Interviewer: The target is replication protein RepA from Euryarchaeota, possibly a single domain of it. Its sequence is: MYQMWLYMEGVRLTPVRRAPSKHRKIKDIDEKDIRISLIGAVISKKDFEFILDDGTGQINVICEEDVDFKEGDLVRVVGRLFTDVVQAEIVKKVEDMDMDLYNSVYELIKEYF

The starting design, a 78-residue minibinder, is: QKHFNLTEEQREKVYKLAKKAMEPFMGDNYAEYVERIVEDEEATEEEKEEAKKEYKEYLKKFAKIFEKLLDILAKKMQ

Co-folded model of the target and the binder:
Amino acid sequence: MYQMWLYMEGVRLTPVRRAPSKHRKIKDIDEKDIRISLIGAVISKKDFEFILDDGTGQINVICEEDVDFKEGDLVRVVGRLFTDVVQAEIVKKVEDMDMDLYNSVYELIKEYF
Amino acid sequence: QKHFNLTEEQREKVYKLAKKAMEPFMGDNYAEYVERIVEDEEATEEEKEEAKKEYKEYLKKFAKIFEKLLDILAKKMQ
Repeated sequence: MYQMWLYMEGVRLTPVRRAPSKHRKIKDIDEKDIRISLIGAVISKKDFEFILDDGTGQINVICEEDVDFKEGDLVRVVGRLFTDVVQAEIVKKVEDMDMDLYNSVYELIKEYF
Repeated sequence: QKHFNLTEEQREKVYKLAKKAMEPFMGDNYAEYVERIVEDEEATEEEKEEAKKEYKEYLKKFAKIFEKLLDILAKKMQ
């Protein structure tokens, strides 16, 4: 009785589930995106913030900890999208990426999704 | 097999290159996301089935993309 009453009165309060990240170029970011993955160059770094430029746009990235990279480095950012800011969960330096191949795969994926 | 008479070493290189190139696009923790929904006692059966279905479709699409990427890379190895 008591448990049934609580169930019937409750709007289903499902915890917000962390969505899988979607890989984007900045020009293709959707307002409805929850978690995104970006790859681009660091063009300004100050404290726990930097601007990421992927050749299609720029976006502000906020980190929770100091990160060991410099302006000009190519990085991958995975994080939550808030308006025009990404709250980073992962920031990692990208080394030895074939950018022509990366761009080709990006366009190929758009054909299937 | 049909990868332009590539040596075994060349085929493994193509596979590794394709796998590395796909990593940014496959979403981190998608399998874990689906597992959390399937194991959630508060999730409806509809939500569980939808999550499984979406994951299967996701995997099918990436399998097709991966095969095309392997073909592209094999041709570049010529």

Where does it sit?

Designer: Binder helices 1 and 3 cover a mostly hydrophobic stretch from target L101 to F113, while helix 2 lies along the target loop from R17 to P20. All structures and binding outcomes here are computed, not measured. Each variant is compared with the reference, the best design so far.

Interviewer: Does Y30M with K61V compromise binding?

Designer: Yes, predicted binding suffers. Methionine still touches target P20, and valine reaches target Y112 as well as F113, but binder I65 loses F113. That loss may matter, though the edits cannot be separated.

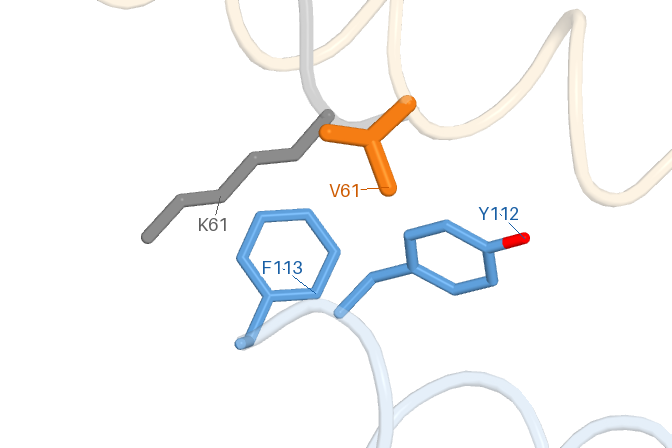
K61V beside target Y112 and F113, with the old side chain gray, the new one orange and target residues blue. Only one of the repeated predictions is pictured each time, with dashes for its possible hydrogen bonds; the text follows the consensus of the predictions, so the two can differ.

Interviewer: Does the design bind better with P24L, F25L and F62W?

Designer: No, it is predicted to bind worse. Binder L24 keeps target I39, adding M97 and a backbone hydrogen bond to R76. The smaller residue 25 loses target Y106, while tryptophan keeps target I109 and F113. No single culprit emerges.

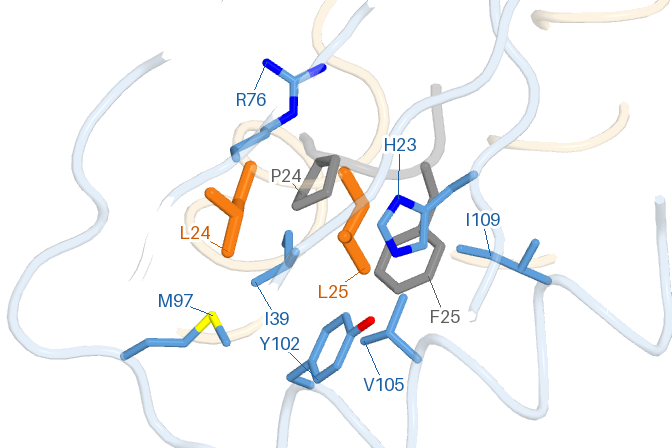
F25L and P24L among target H23, I39, R76, M97 and Y102.

Interviewer: Is the R36K, F62W version a better binder than the reference?

Designer: No, they are on par in the predictions, so the starting design stays. Position 36 gives up only a glancing contact with target R18. Tryptophan meets target I109 and F113 as phenylalanine does, suggesting room for either ring.

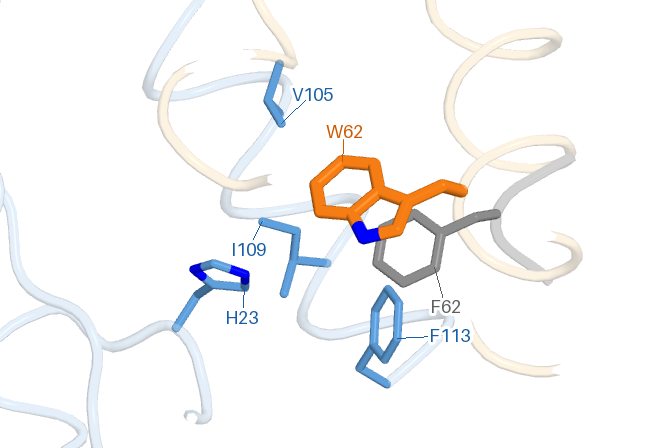
F62W near target H23, V105, I109 and F113.

Interviewer: What happens with P24N and I65L?

Designer: Predicted binding falls sharply, and the binder cannot be placed reliably. In the reference, P24 rests on target I39, and I65 sits among target L108, I109, Y112 and F113. Losing proline's rigidity or isoleucine's shape could be responsible.

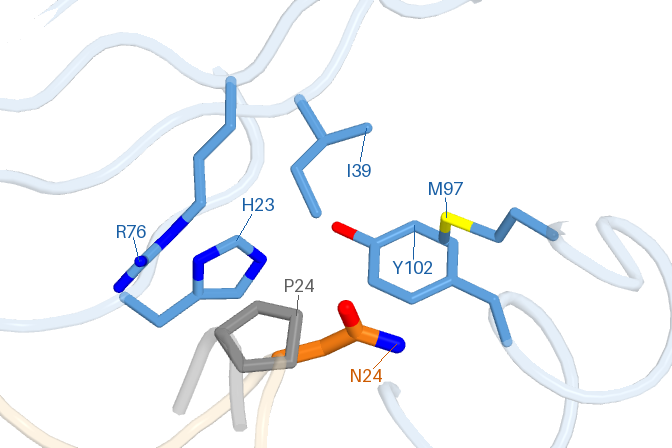
P24N with target H23, I39, R76, M97 and Y102.

Interviewer: Is the A21Q, G27S, R36E variant better, worse or the same?

Designer: Better, as modelled, and it becomes the reference. Glutamine keeps alanine's contact with target L101 and hydrogen-bonds to the backbone of target D98. Serine bonds to the backbone of target S21, where glycine has no lasting contact. Position 36 stays peripheral, so the new hydrogen bonds plausibly help.

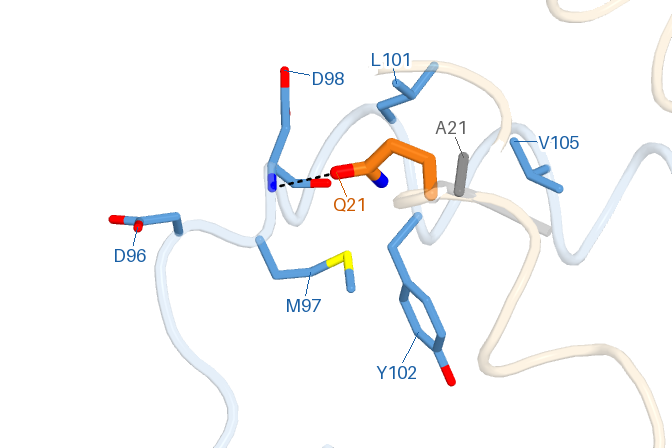
A21Q near target M97, D98, L101 and Y102.

Interviewer: Rank Q21L with D28P against the reference: which binds more strongly?

Designer: The variant is predicted to be stronger, and both edits carry forward. Leucine gives up the bond to target D98 but keeps L101. Position 28 trades hydrogen bonds with target S21 and a salt bridge with target R35 for nonpolar contact with target V78 and I90. Proline suits those greasy side chains and may also stiffen the binder's loop.

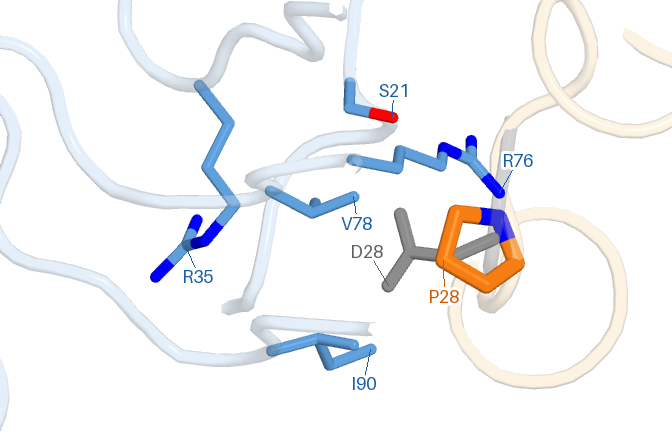
D28P among target S21, R35, V78 and I90.

Interviewer: Do E12A and K76R compromise binding?

Designer: No, predicted binding matches the reference, and neither is kept. Position 12 stays off the interface, and arginine leans on target L101 as lysine does, probably through a similar hydrocarbon stem.

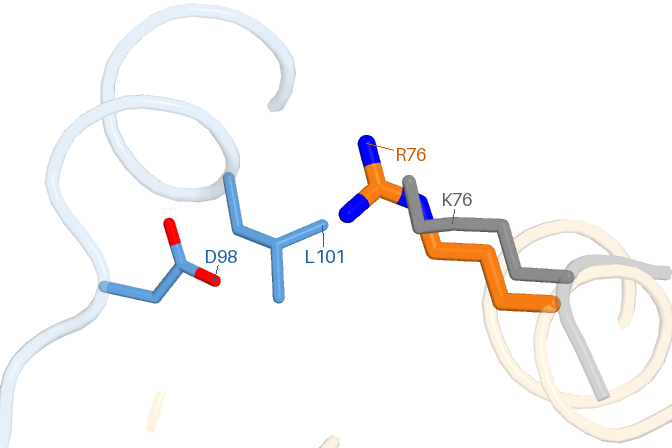
K76R beside target D98 and L101.

Interviewer: Does it bind better with S27N and P28A?

Designer: No, far worse by prediction. Asparagine still contacts target P20 and S21, but alanine lets go of target V78 and I90. Binder P24 and M26 also lose backbone hydrogen bonds, suggesting that the whole turn sits differently.

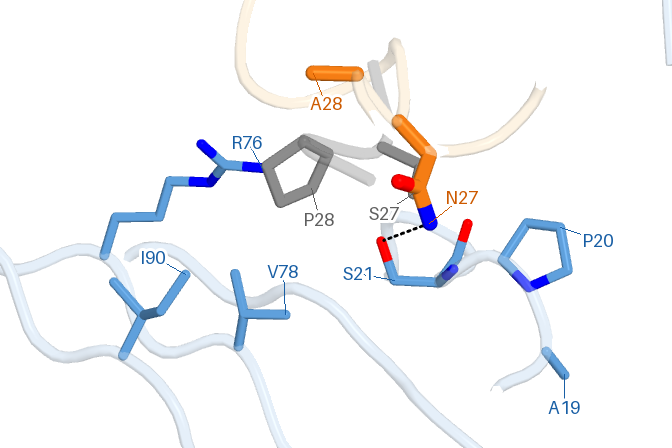
S27N and P28A with target P20, S21, V78 and I90.

Interviewer: Is the M26R, L69I, K76E version a better binder?

Designer: No, it is modelled as a much poorer one. Position 26 keeps its backbone bond to target R76. Position 69 moves from target V105 to I109, and binder residue 76 loses target L101. Disturbed packing along the target helix is a possible cause.

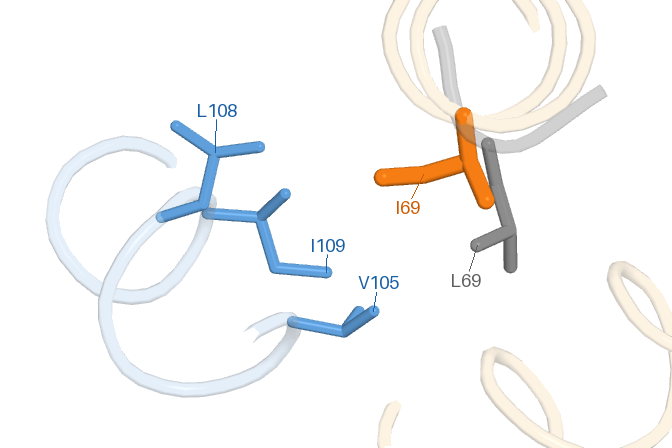
L69I beside target V105, L108 and I109.

Interviewer: What happens if I introduce F25L, Y33D and K68N?

Designer: Predicted binding decreases. Residue 25 leaves target Y102, V105, Y106 and I109, keeping H23 and gaining F113. Aspartate forms a salt bridge with target R18 but loses tyrosine's coverage of that loop. Position 68 swaps contact with target L108 for a hydrogen bond to Y112. The polar gains apparently do not repay the lost packing.

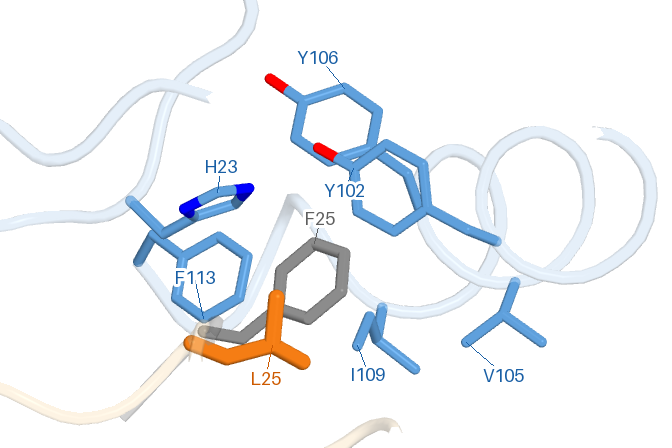
F25L with target H23, Y102, V105, I109 and F113.

Interviewer: Is S27G with V38E and F62Y better, worse or the same?

Designer: Far worse in the predictions. Glycine loses target P20 and S21, tyrosine loses target F113, and position 38 remains out of contact. A looser loop or a hydroxyl at a nonpolar surface could each contribute.

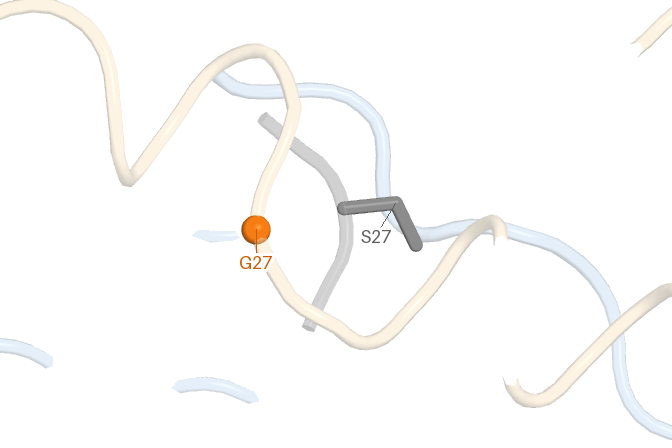
S27G, with the old binder laid onto the new pose and no target residue close enough to draw.

Interviewer: Which binds more strongly, L21F with Y58L or the reference?

Designer: The reference, by a wide predicted margin. Phenylalanine extends from target L101 to M97, Y102 and V105, but position 58 loses target F113, and binder P24 loses backbone bonds. The bulky ring may gain its contacts at its neighbours' expense.

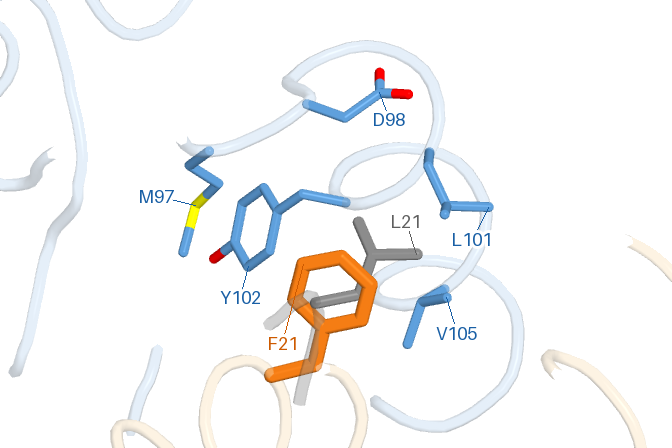
L21F among target M97, L101, Y102 and V105.

Interviewer: Do P24K, Y58Q and L69A compromise binding?

Designer: Yes, severely in the prediction, which yields no trustworthy arrangement. In the reference, P24 touches target I39 and R76, Y58 meets target F113, and L69 meets target V105. Replacing them all probably removes too much hydrophobic surface.

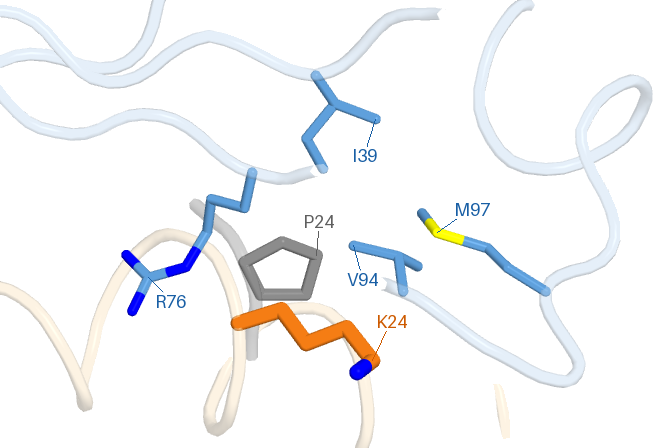
P24K with target I39, R76, V94 and M97.

Interviewer: Does it bind better with F25Y, N29H and Y30V?

Designer: No, it is expected to bind worse. Tyrosine loses target Y102, V105 and Y106 while gaining F113, perhaps because its hydroxyl resists burial. Histidine replaces a bond to the backbone of target R18 with one to target E89, and valine keeps target P20.

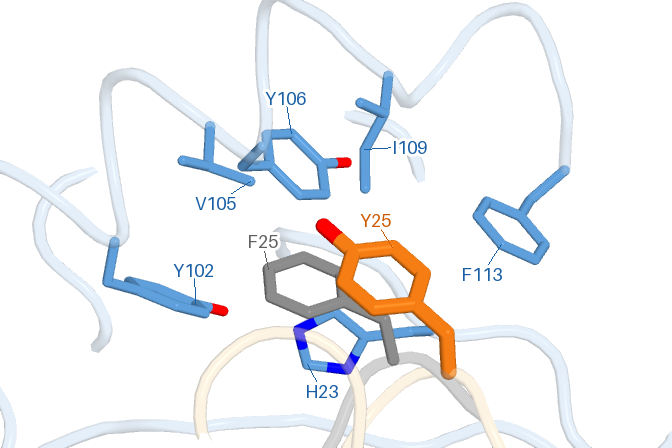
F25Y near target H23, Y102, V105, I109 and F113.

Interviewer: Is the F25L, F62W, L73I version a better binder?

Designer: Yes, it is the better binder by prediction and becomes the reference. Leucine holds target H23, Y102, V105 and I109, losing Y106. Tryptophan adds target I109 to F113, isoleucine keeps target L101, and binder L21 gains target M97 and Y102. F25L and F62W also appear in variants that are not kept, so the gain seems to depend on the surrounding sequence.

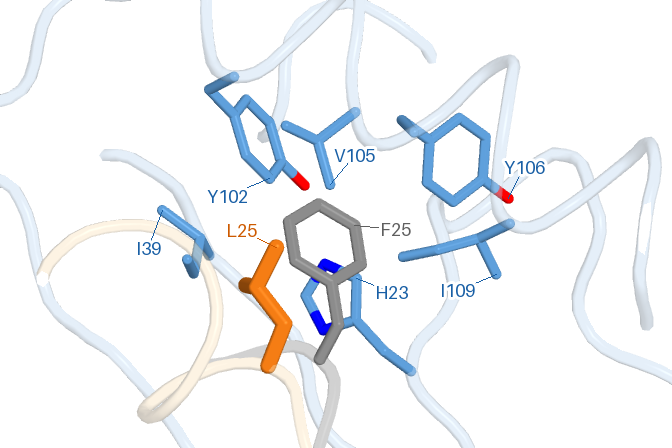
F25L among target H23, Y102, V105, Y106 and I109.

Interviewer: What happens with S27F, E36Q and E42M?

Designer: Computed binding decreases. Phenylalanine still touches target P20 and S21 but lacks serine's hydrogen bond, and binder P28 comes away from target V78 and I90. Positions 36 and 42 remain marginal, so crowding in the loop is the likelier explanation.

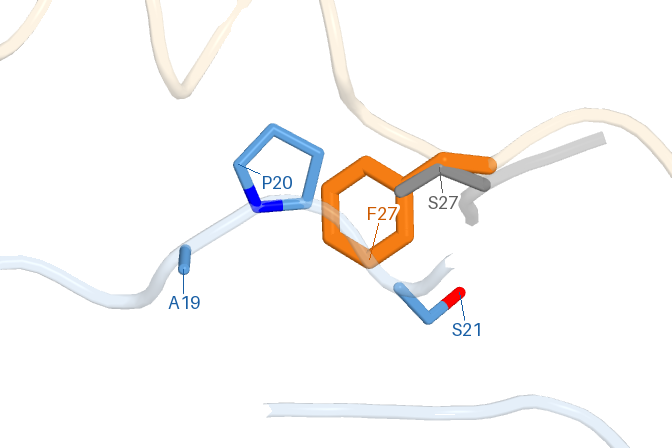
S27F beside target A19, P20 and S21.

Interviewer: Is E42A with K68R better, worse or the same?

Designer: About the same, as modelled, so the reference stands. Position 42 has no lasting contact either way. Arginine keeps target L108, forms a salt bridge with target E111 and hydrogen-bonds to Y112. Such bonds may gain little when they compete with water.

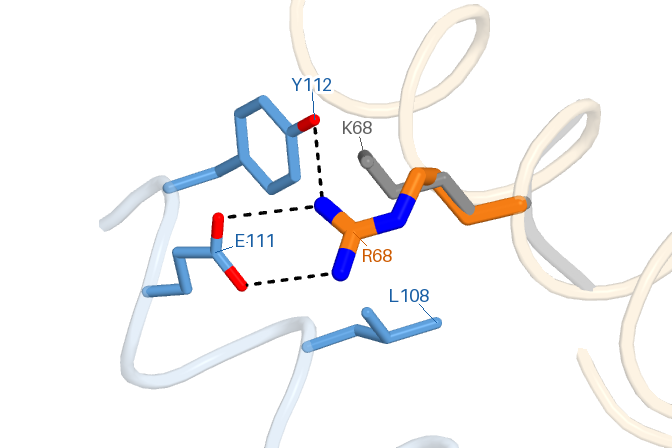
K68R beside target L108, E111 and Y112.

Interviewer: How does L25S with E36D and I65F rank against the reference?

Designer: The reference is predicted to bind far more strongly. The binder shifts: serine leaves the target helix and merely grazes target S21, V78 and I90, while binder L21 loses target M97, L101 and V105. Phenylalanine retains isoleucine's partners, and position 36 stays peripheral. Losing a hydrophobic anchor is a plausible cause, though extra bulk at 65 may contribute.

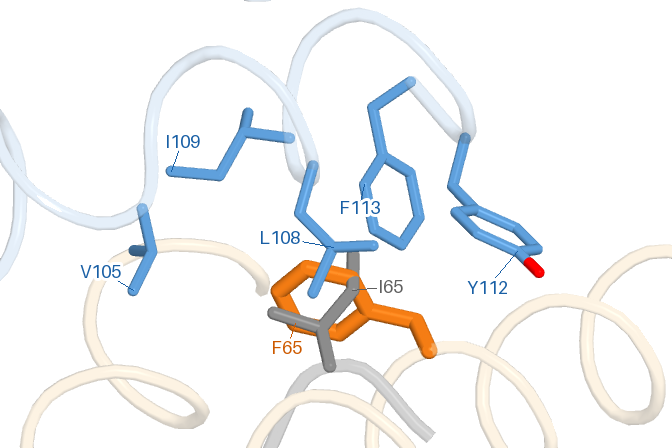
I65F among target L108, I109, Y112 and F113.

Interviewer: Do L25T, P28E and N29I compromise binding?

Designer: Yes, predicted binding drops steeply, with no dependable placement of the binder. Threonine and glutamate bring polarity where the reference meets target V105, I109, V78 and I90, and isoleucine cannot make asparagine's hydrogen bond to target R18. Any of these could matter.

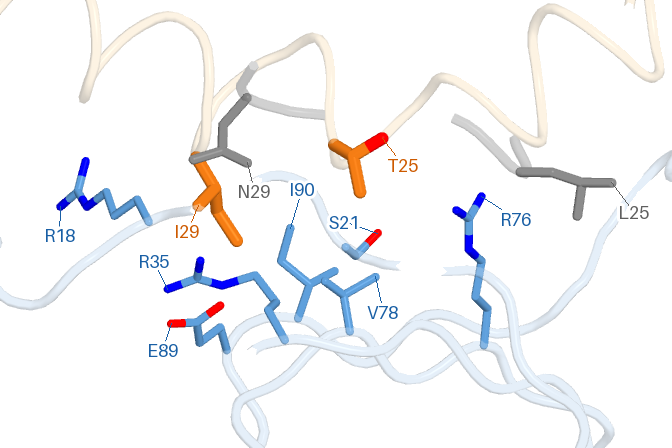
N29I and L25T with target R18, S21, V78 and I90.

Interviewer: Which design is best overall?

Designer: The one carrying A21L, F25L, G27S, D28P, R36E, F62W and L73I. It is predicted to bind far better than the start, with a confidently modelled interface. Its sequence is: QKHFNLTEEQREKVYKLAKKLMEPLMSPNYAEYVEEIVEDEEATEEEKEEAKKEYKEYLKKWAKIFEKLLDIIAKKMQ

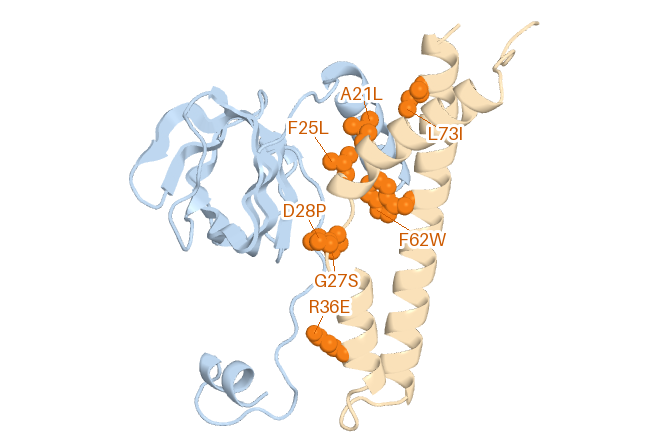
The final complex, with the target pale blue, the binder pale orange and side chains that differ from the start as orange spheres.

Interviewer: What does this target want from a binder?

Designer: The predictions favor well-fitted hydrophobic side chains along its helix. Binder L21 and L25 cover the region around target M97, Y102 and V105, supported by binder L69 and I73. Binder Y58, I65 and a phenylalanine or tryptophan at 62 gather around target F113.

They also favor a compact binder turn: proline at 24 against target R76, serine at 27 bonding to target S21, proline at 28 on target V78 and I90, and asparagine at 29 bonding to target R18. Binder Y30 and Y33 cover the loop around target P20.

Variants fare worse when they replace binder P24, P28 or Y58, put polar groups at 25, or swap S27 for glycine or something larger. Positions 12, 36 and 42 look tolerant, and an added salt bridge guarantees no predicted gain. Because the edits come in groups, these preferences remain inferences.